User: How does a small protein grip a site that mixes greasy side chains, exposed backbone and scattered charges? The target is a Maf-like protein from Neoptera, possibly just one domain, and the binder is a 76-residue minibinder.

Target: MGYPSHGDFAIATALNKVLEVDARLSHESVKPDIIIGADTVVSLDGRVFGKPRDEEEAFKHLQALSGQQHTVFTGVVVKTPTNISKFYERTKVFMAKMDQRTIQAYIATKEPMDKAGAYGIQGFGGSIIEKIDGDYFTVMGLPLHSLCKHLLNLLK

Starting binder: MSEKEIKLLMALYRYFKKAIDIYYKLLEENGEEGLPDLFFREMEKYNESDDDEDSNDPAFQKVKRLFKYLPLVLNQ

Model: It has to cover nonpolar surface without stranding polar groups. The starting design lays its first helix against the target's C-terminal helix and pairs a strand with target I36 and A38. All structures and binding effects here, however plausible, are computed rather than measured.

User: I only have budget for mutants that improve binding. Does E5F/P36M/L70N qualify?

Model: It doesn't; predicted binding drops sharply. Binder E5 had a salt bridge with target K156, P36 grazed target R24, and strand residue L70 rested on target I36. The mutant has no reliable docked arrangement, so its contacts can't show which mutation is responsible.

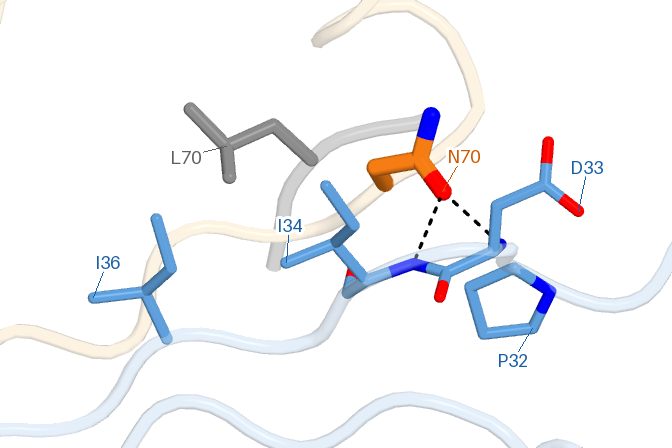
L70N near target P32, D33, I34 and I36, with the old side chain gray, the new one orange and the target's residues blue. Throughout, dashed lines are the polar contacts of just the one model drawn; the discussion ignores those that don't recur across predictions.

User: How does D37E look for binding?

Model: Promising: predicted binding improves, making this the running best. Both acids, in the binder's second helix, form a salt bridge with target R24, but glutamate's extra reach may let its neighbors settle. Binder P36 now meets target V21 and Y69 gains a backbone bond with target D33, although E32 leaves target D114.

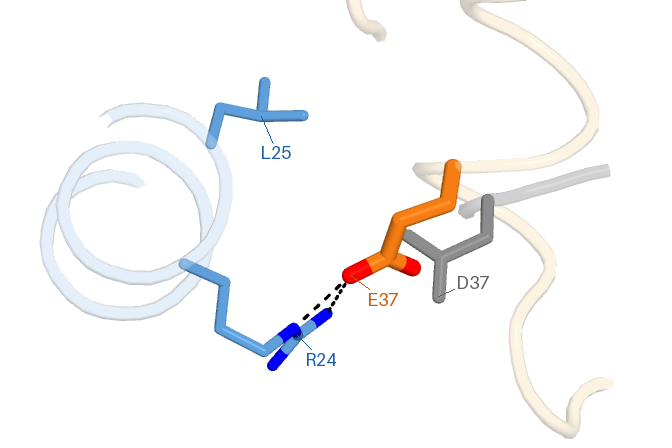
D37E with target R24 and L25.

User: Is E32A/F40Y/R41M predicted to bind more strongly?

Model: No, it appears comparable, so the running best stands. Binder loop residue 32 loses its salt bridge to target K51, and second-helix residue 41 loses one to target E28, while Y40 sits more firmly on target V30. Either the bridges matter little or the packing offsets them.

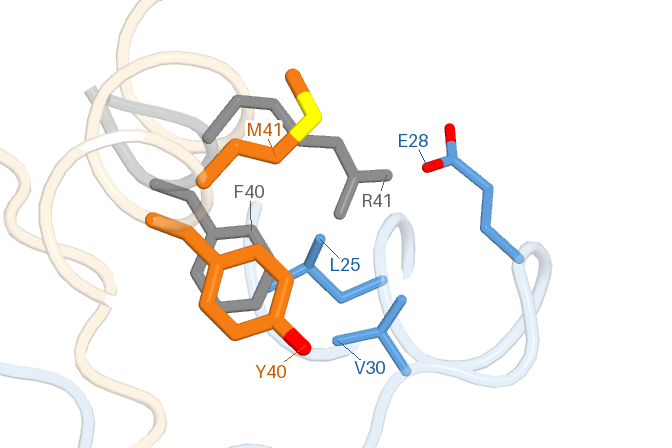
F40Y/R41M beside target L25, E28 and V30.

User: Does K62R earn a place in my budget?

Model: It doesn't; predicted binding is flat. In the binder's third helix, lysine has no lasting target contact, and arginine only brushes target L155.

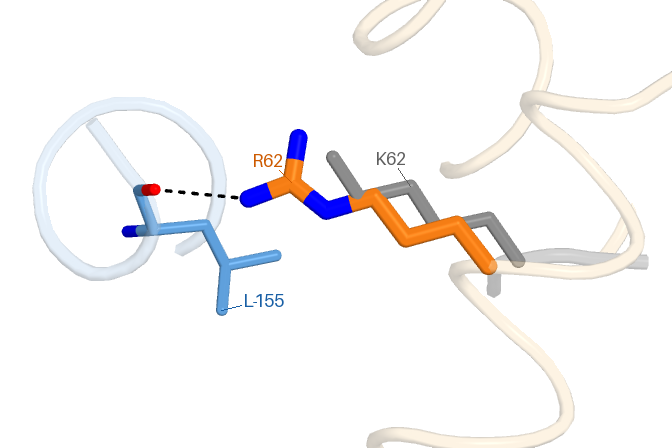
K62R near target L155.

User: What is the outlook for F16Y?

Model: Very poor; predicted binding deteriorates greatly. From the binder's first helix, F16 nestles among target I36, L147 and L151. Tyrosine loses L147, and binder L9 leaves target L152, though N75 gains a hydrogen bond to target D39. The added hydroxyl probably fits badly in such greasy surroundings.

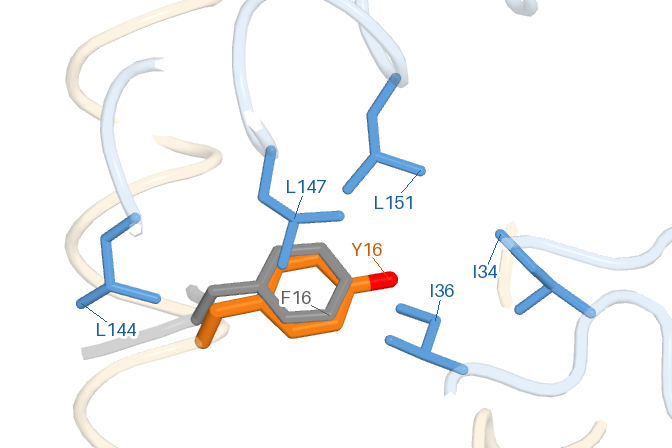
F16Y among target I34, I36, L144, L147 and L151.

User: Is F16V/E37R/F67N expected to bind more tightly?

Model: No, it appears to bind far more weakly. Binder V16 touches target L144 and C148 instead of the ring's partners. R37 forfeits the salt bridge to target R24, and N67, in the third helix, keeps target I34 but loses L151. Binder I20 also slips off target M140 and L144. Any of these mutations could contribute.

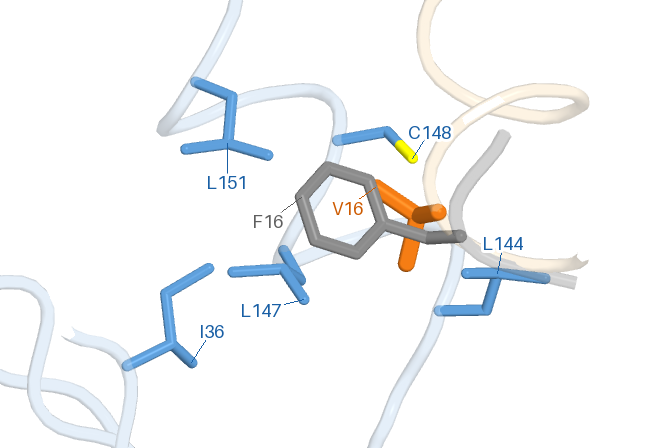
F16V with target I36, L144, L147, C148 and L151.

User: Would P36K/L70Y/P71F qualify for my budget?

Model: It wouldn't; predicted binding goes down. Binder residue 36 trades contact with target V21 for a positive charge near target R24, a likely repulsion. On the strand, Y70 shifts from target I36 to I34, while F71 gains V21 and a backbone bond with I34 but loses I35. Their effects can't be separated.

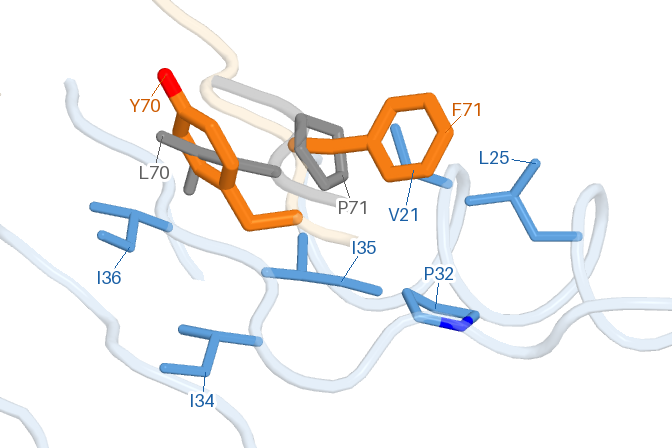
L70Y/P71F against target V21, L25, P32, I34, I35 and I36.

User: How does R41K/L66I/F67R look?

Model: Poor; modelled binding falls a long way. Binder K41 loses the bridge to target E28, I66 keeps leucine's contact with target L155, and R67 abandons target I34 and L151. That bridge was lost earlier without evident cost, so I suspect the charge replacing the ring at 67, though it isn't isolated.

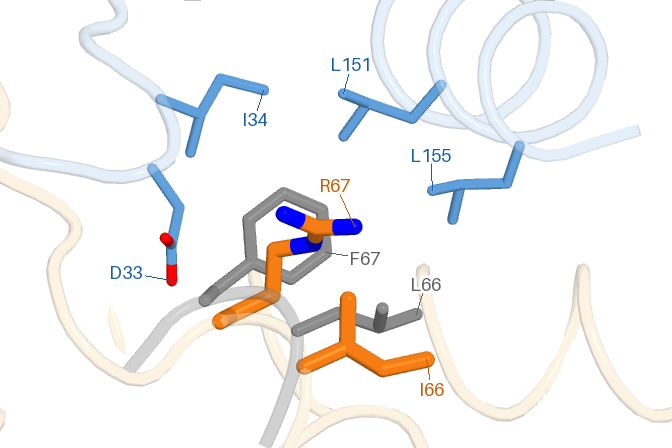
L66I/F67R near target D33, I34, L151 and L155.

User: Is the E5D mutant predicted to bind more strongly?

Model: No, it appears comparable. Near the start of the binder's first helix, the shorter acid packs less against target K156 but keeps the salt bridge.

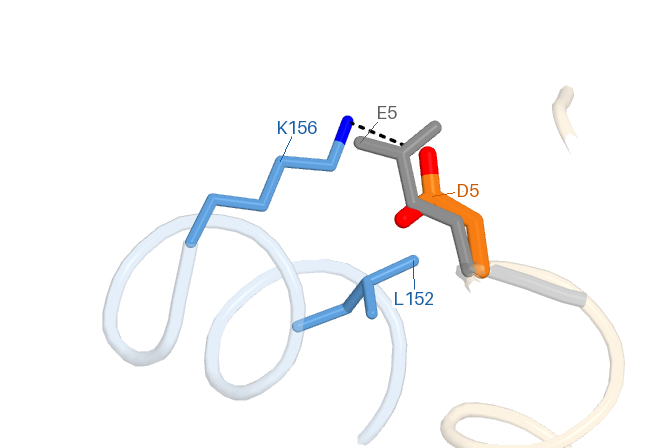
E5D with target L152 and K156.

User: Does I6L/L9F/L72F make the budget?

Model: It qualifies; predicted binding goes up, and it becomes the running best. In the binder's first helix, residue 6 stays clear of the target, while F9 adds target H145 and K149 to leucine's C148 and L152. On the strand, F72 keeps target I36 and adds L142. The broader rings plausibly cover more surface, and binder L74 gains a backbone hydrogen bond to target K17.

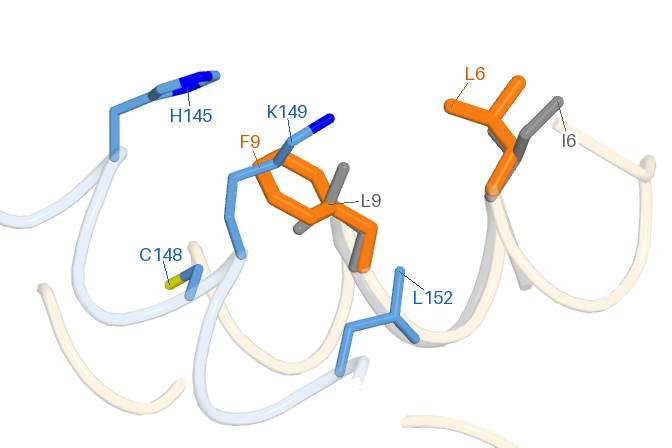
I6L/L9F beside target H145, C148, K149 and L152.

User: How does E5D look on this background?

Model: Unremarkable, with predicted binding unchanged. Here binder E5 only skims target L152 and K156. Aspartate restores the K156 salt bridge, while binder L74 swaps its bond to target K17 for contact with A38. The running best keeps glutamate.

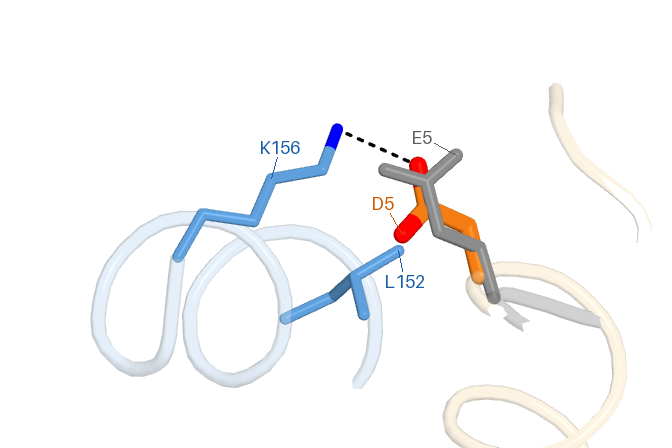
E5D next to target L152 and K156.

User: Is the reversion F72L predicted to bind more strongly?

Model: No, it appears comparable, and F72 stays. Leucine retains target I36 but loses L142, so that extra contact seems dispensable. This hints that F9 drove the earlier gain, although it is never separated from I6L.

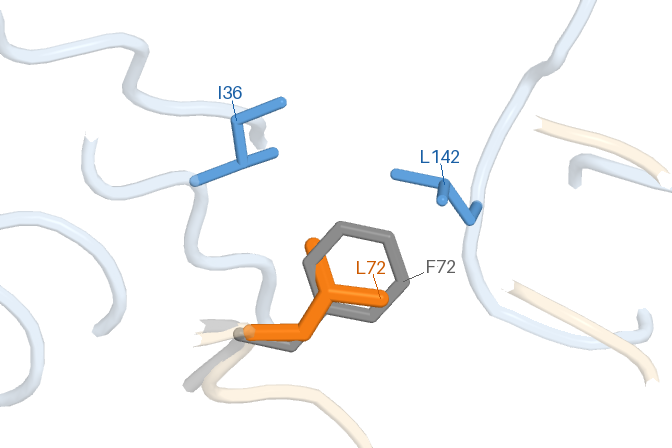
F72L with target I36 and L142.

User: Is Y69H worth my budget?

Model: It isn't; predicted binding is flat. In the loop before the binder's strand, both rings lie on target P32 and V30, and the backbone bonds to D33 persist. Histidine adds a hydrogen bond to D33 but packs less against it, for no net benefit.

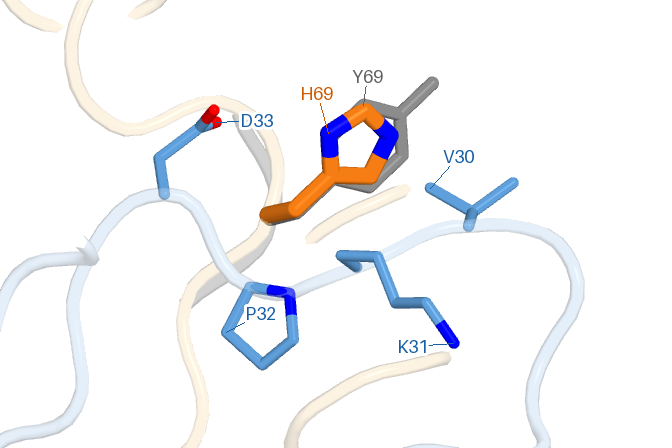
Y69H alongside target V30, K31, P32 and D33.

User: How does L74Q look for binding?

Model: Very poor; predicted binding deteriorates sharply. On the binder's strand, L74 touches target L142 and bonds through its backbone to target K17. Glutamine loses both, instead meeting target A38 and hydrogen-bonding to the G141 backbone. Other mutants shed the K17 bond harmlessly, so the lost nonpolar packing is the likelier cause. Binder P36, F40 and K68 lose contacts too.

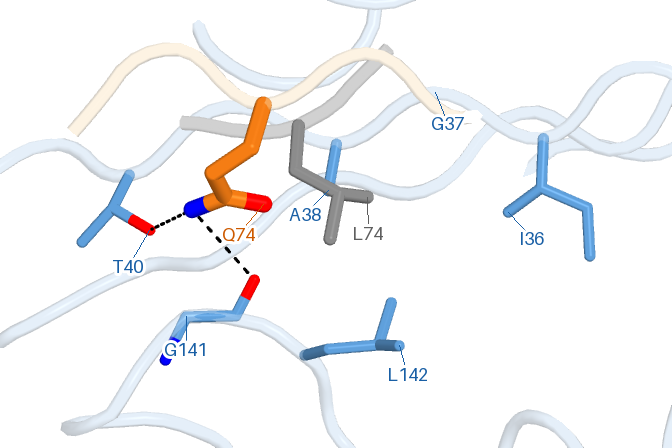
L74Q among target I36, G37, A38, T40, G141 and L142.

User: Should L8I bind more strongly?

Model: No, it is predicted to be comparable. Either isomer touches target L152 from the binder's first helix, and binder F67 parting from target L155 has no evident cost.

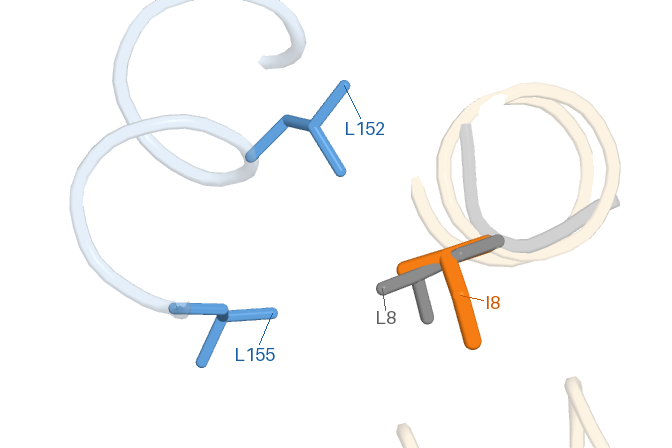
L8I near target L152 and L155.

User: Does P71V qualify for the budget?

Model: It qualifies; predicted binding goes up, giving a new running best. Valine keeps proline's contacts with target L25, P32, I35 and I36, and adds a backbone bond with I34, as does binder Y69. Valine suits strands and has the backbone NH that proline lacks, which probably extends the pairing. F71 made that bond too, but was bulkier, lost I35 and came with other mutations.

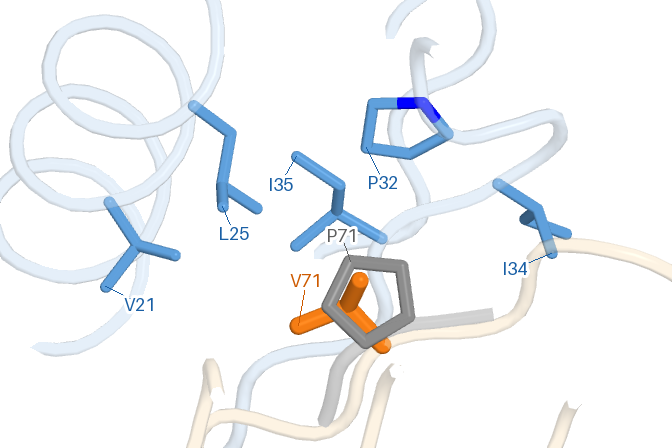
P71V against target V21, L25, P32, I34 and I35.

User: Which design is best overall?

Model: The one carrying I6L/L9F/D37E/P71V/L72F, which is predicted to bind far better than the start.

Final binder: MSEKELKLFMALYRYFKKAIDIYYKLLEENGEEGLPELFFREMEKYNESDDDEDSNDPAFQKVKRLFKYLVFVLNQ

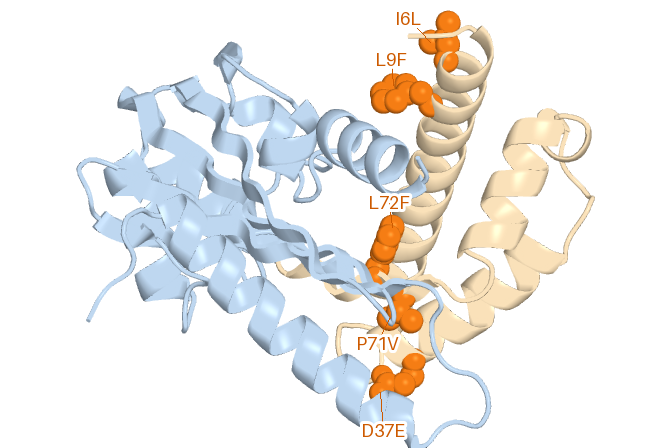
The final complex, with the target pale blue, the binder pale orange and side chains that differ from the start as orange spheres.

User: What does this target want from a binder?

Model: The predictions favor a nonpolar helix face beside a well-paired strand. On the binder's first helix, they favor phenylalanine at 16 against target I36, L147 and L151, and probably a ring at 9, with L12 and I20 extending the greasy face. Phenylalanine at 67 also seems worth keeping.

Along the binder's strand, they favor valine at 71, backbone pairing with target I34, I36 and A38, leucine or phenylalanine at 72, and leucine at 74 against target L142. Opposite target R24, glutamate at binder 37 is preferred to aspartate. Binder positions 5, 8, 62 and 69 tolerate conservative swaps.

The predictions argue against a hydroxyl at binder 16 or a polar amide at 74 and, less certainly, against shrinking 16, making 67 polar or placing positive charge near target R24.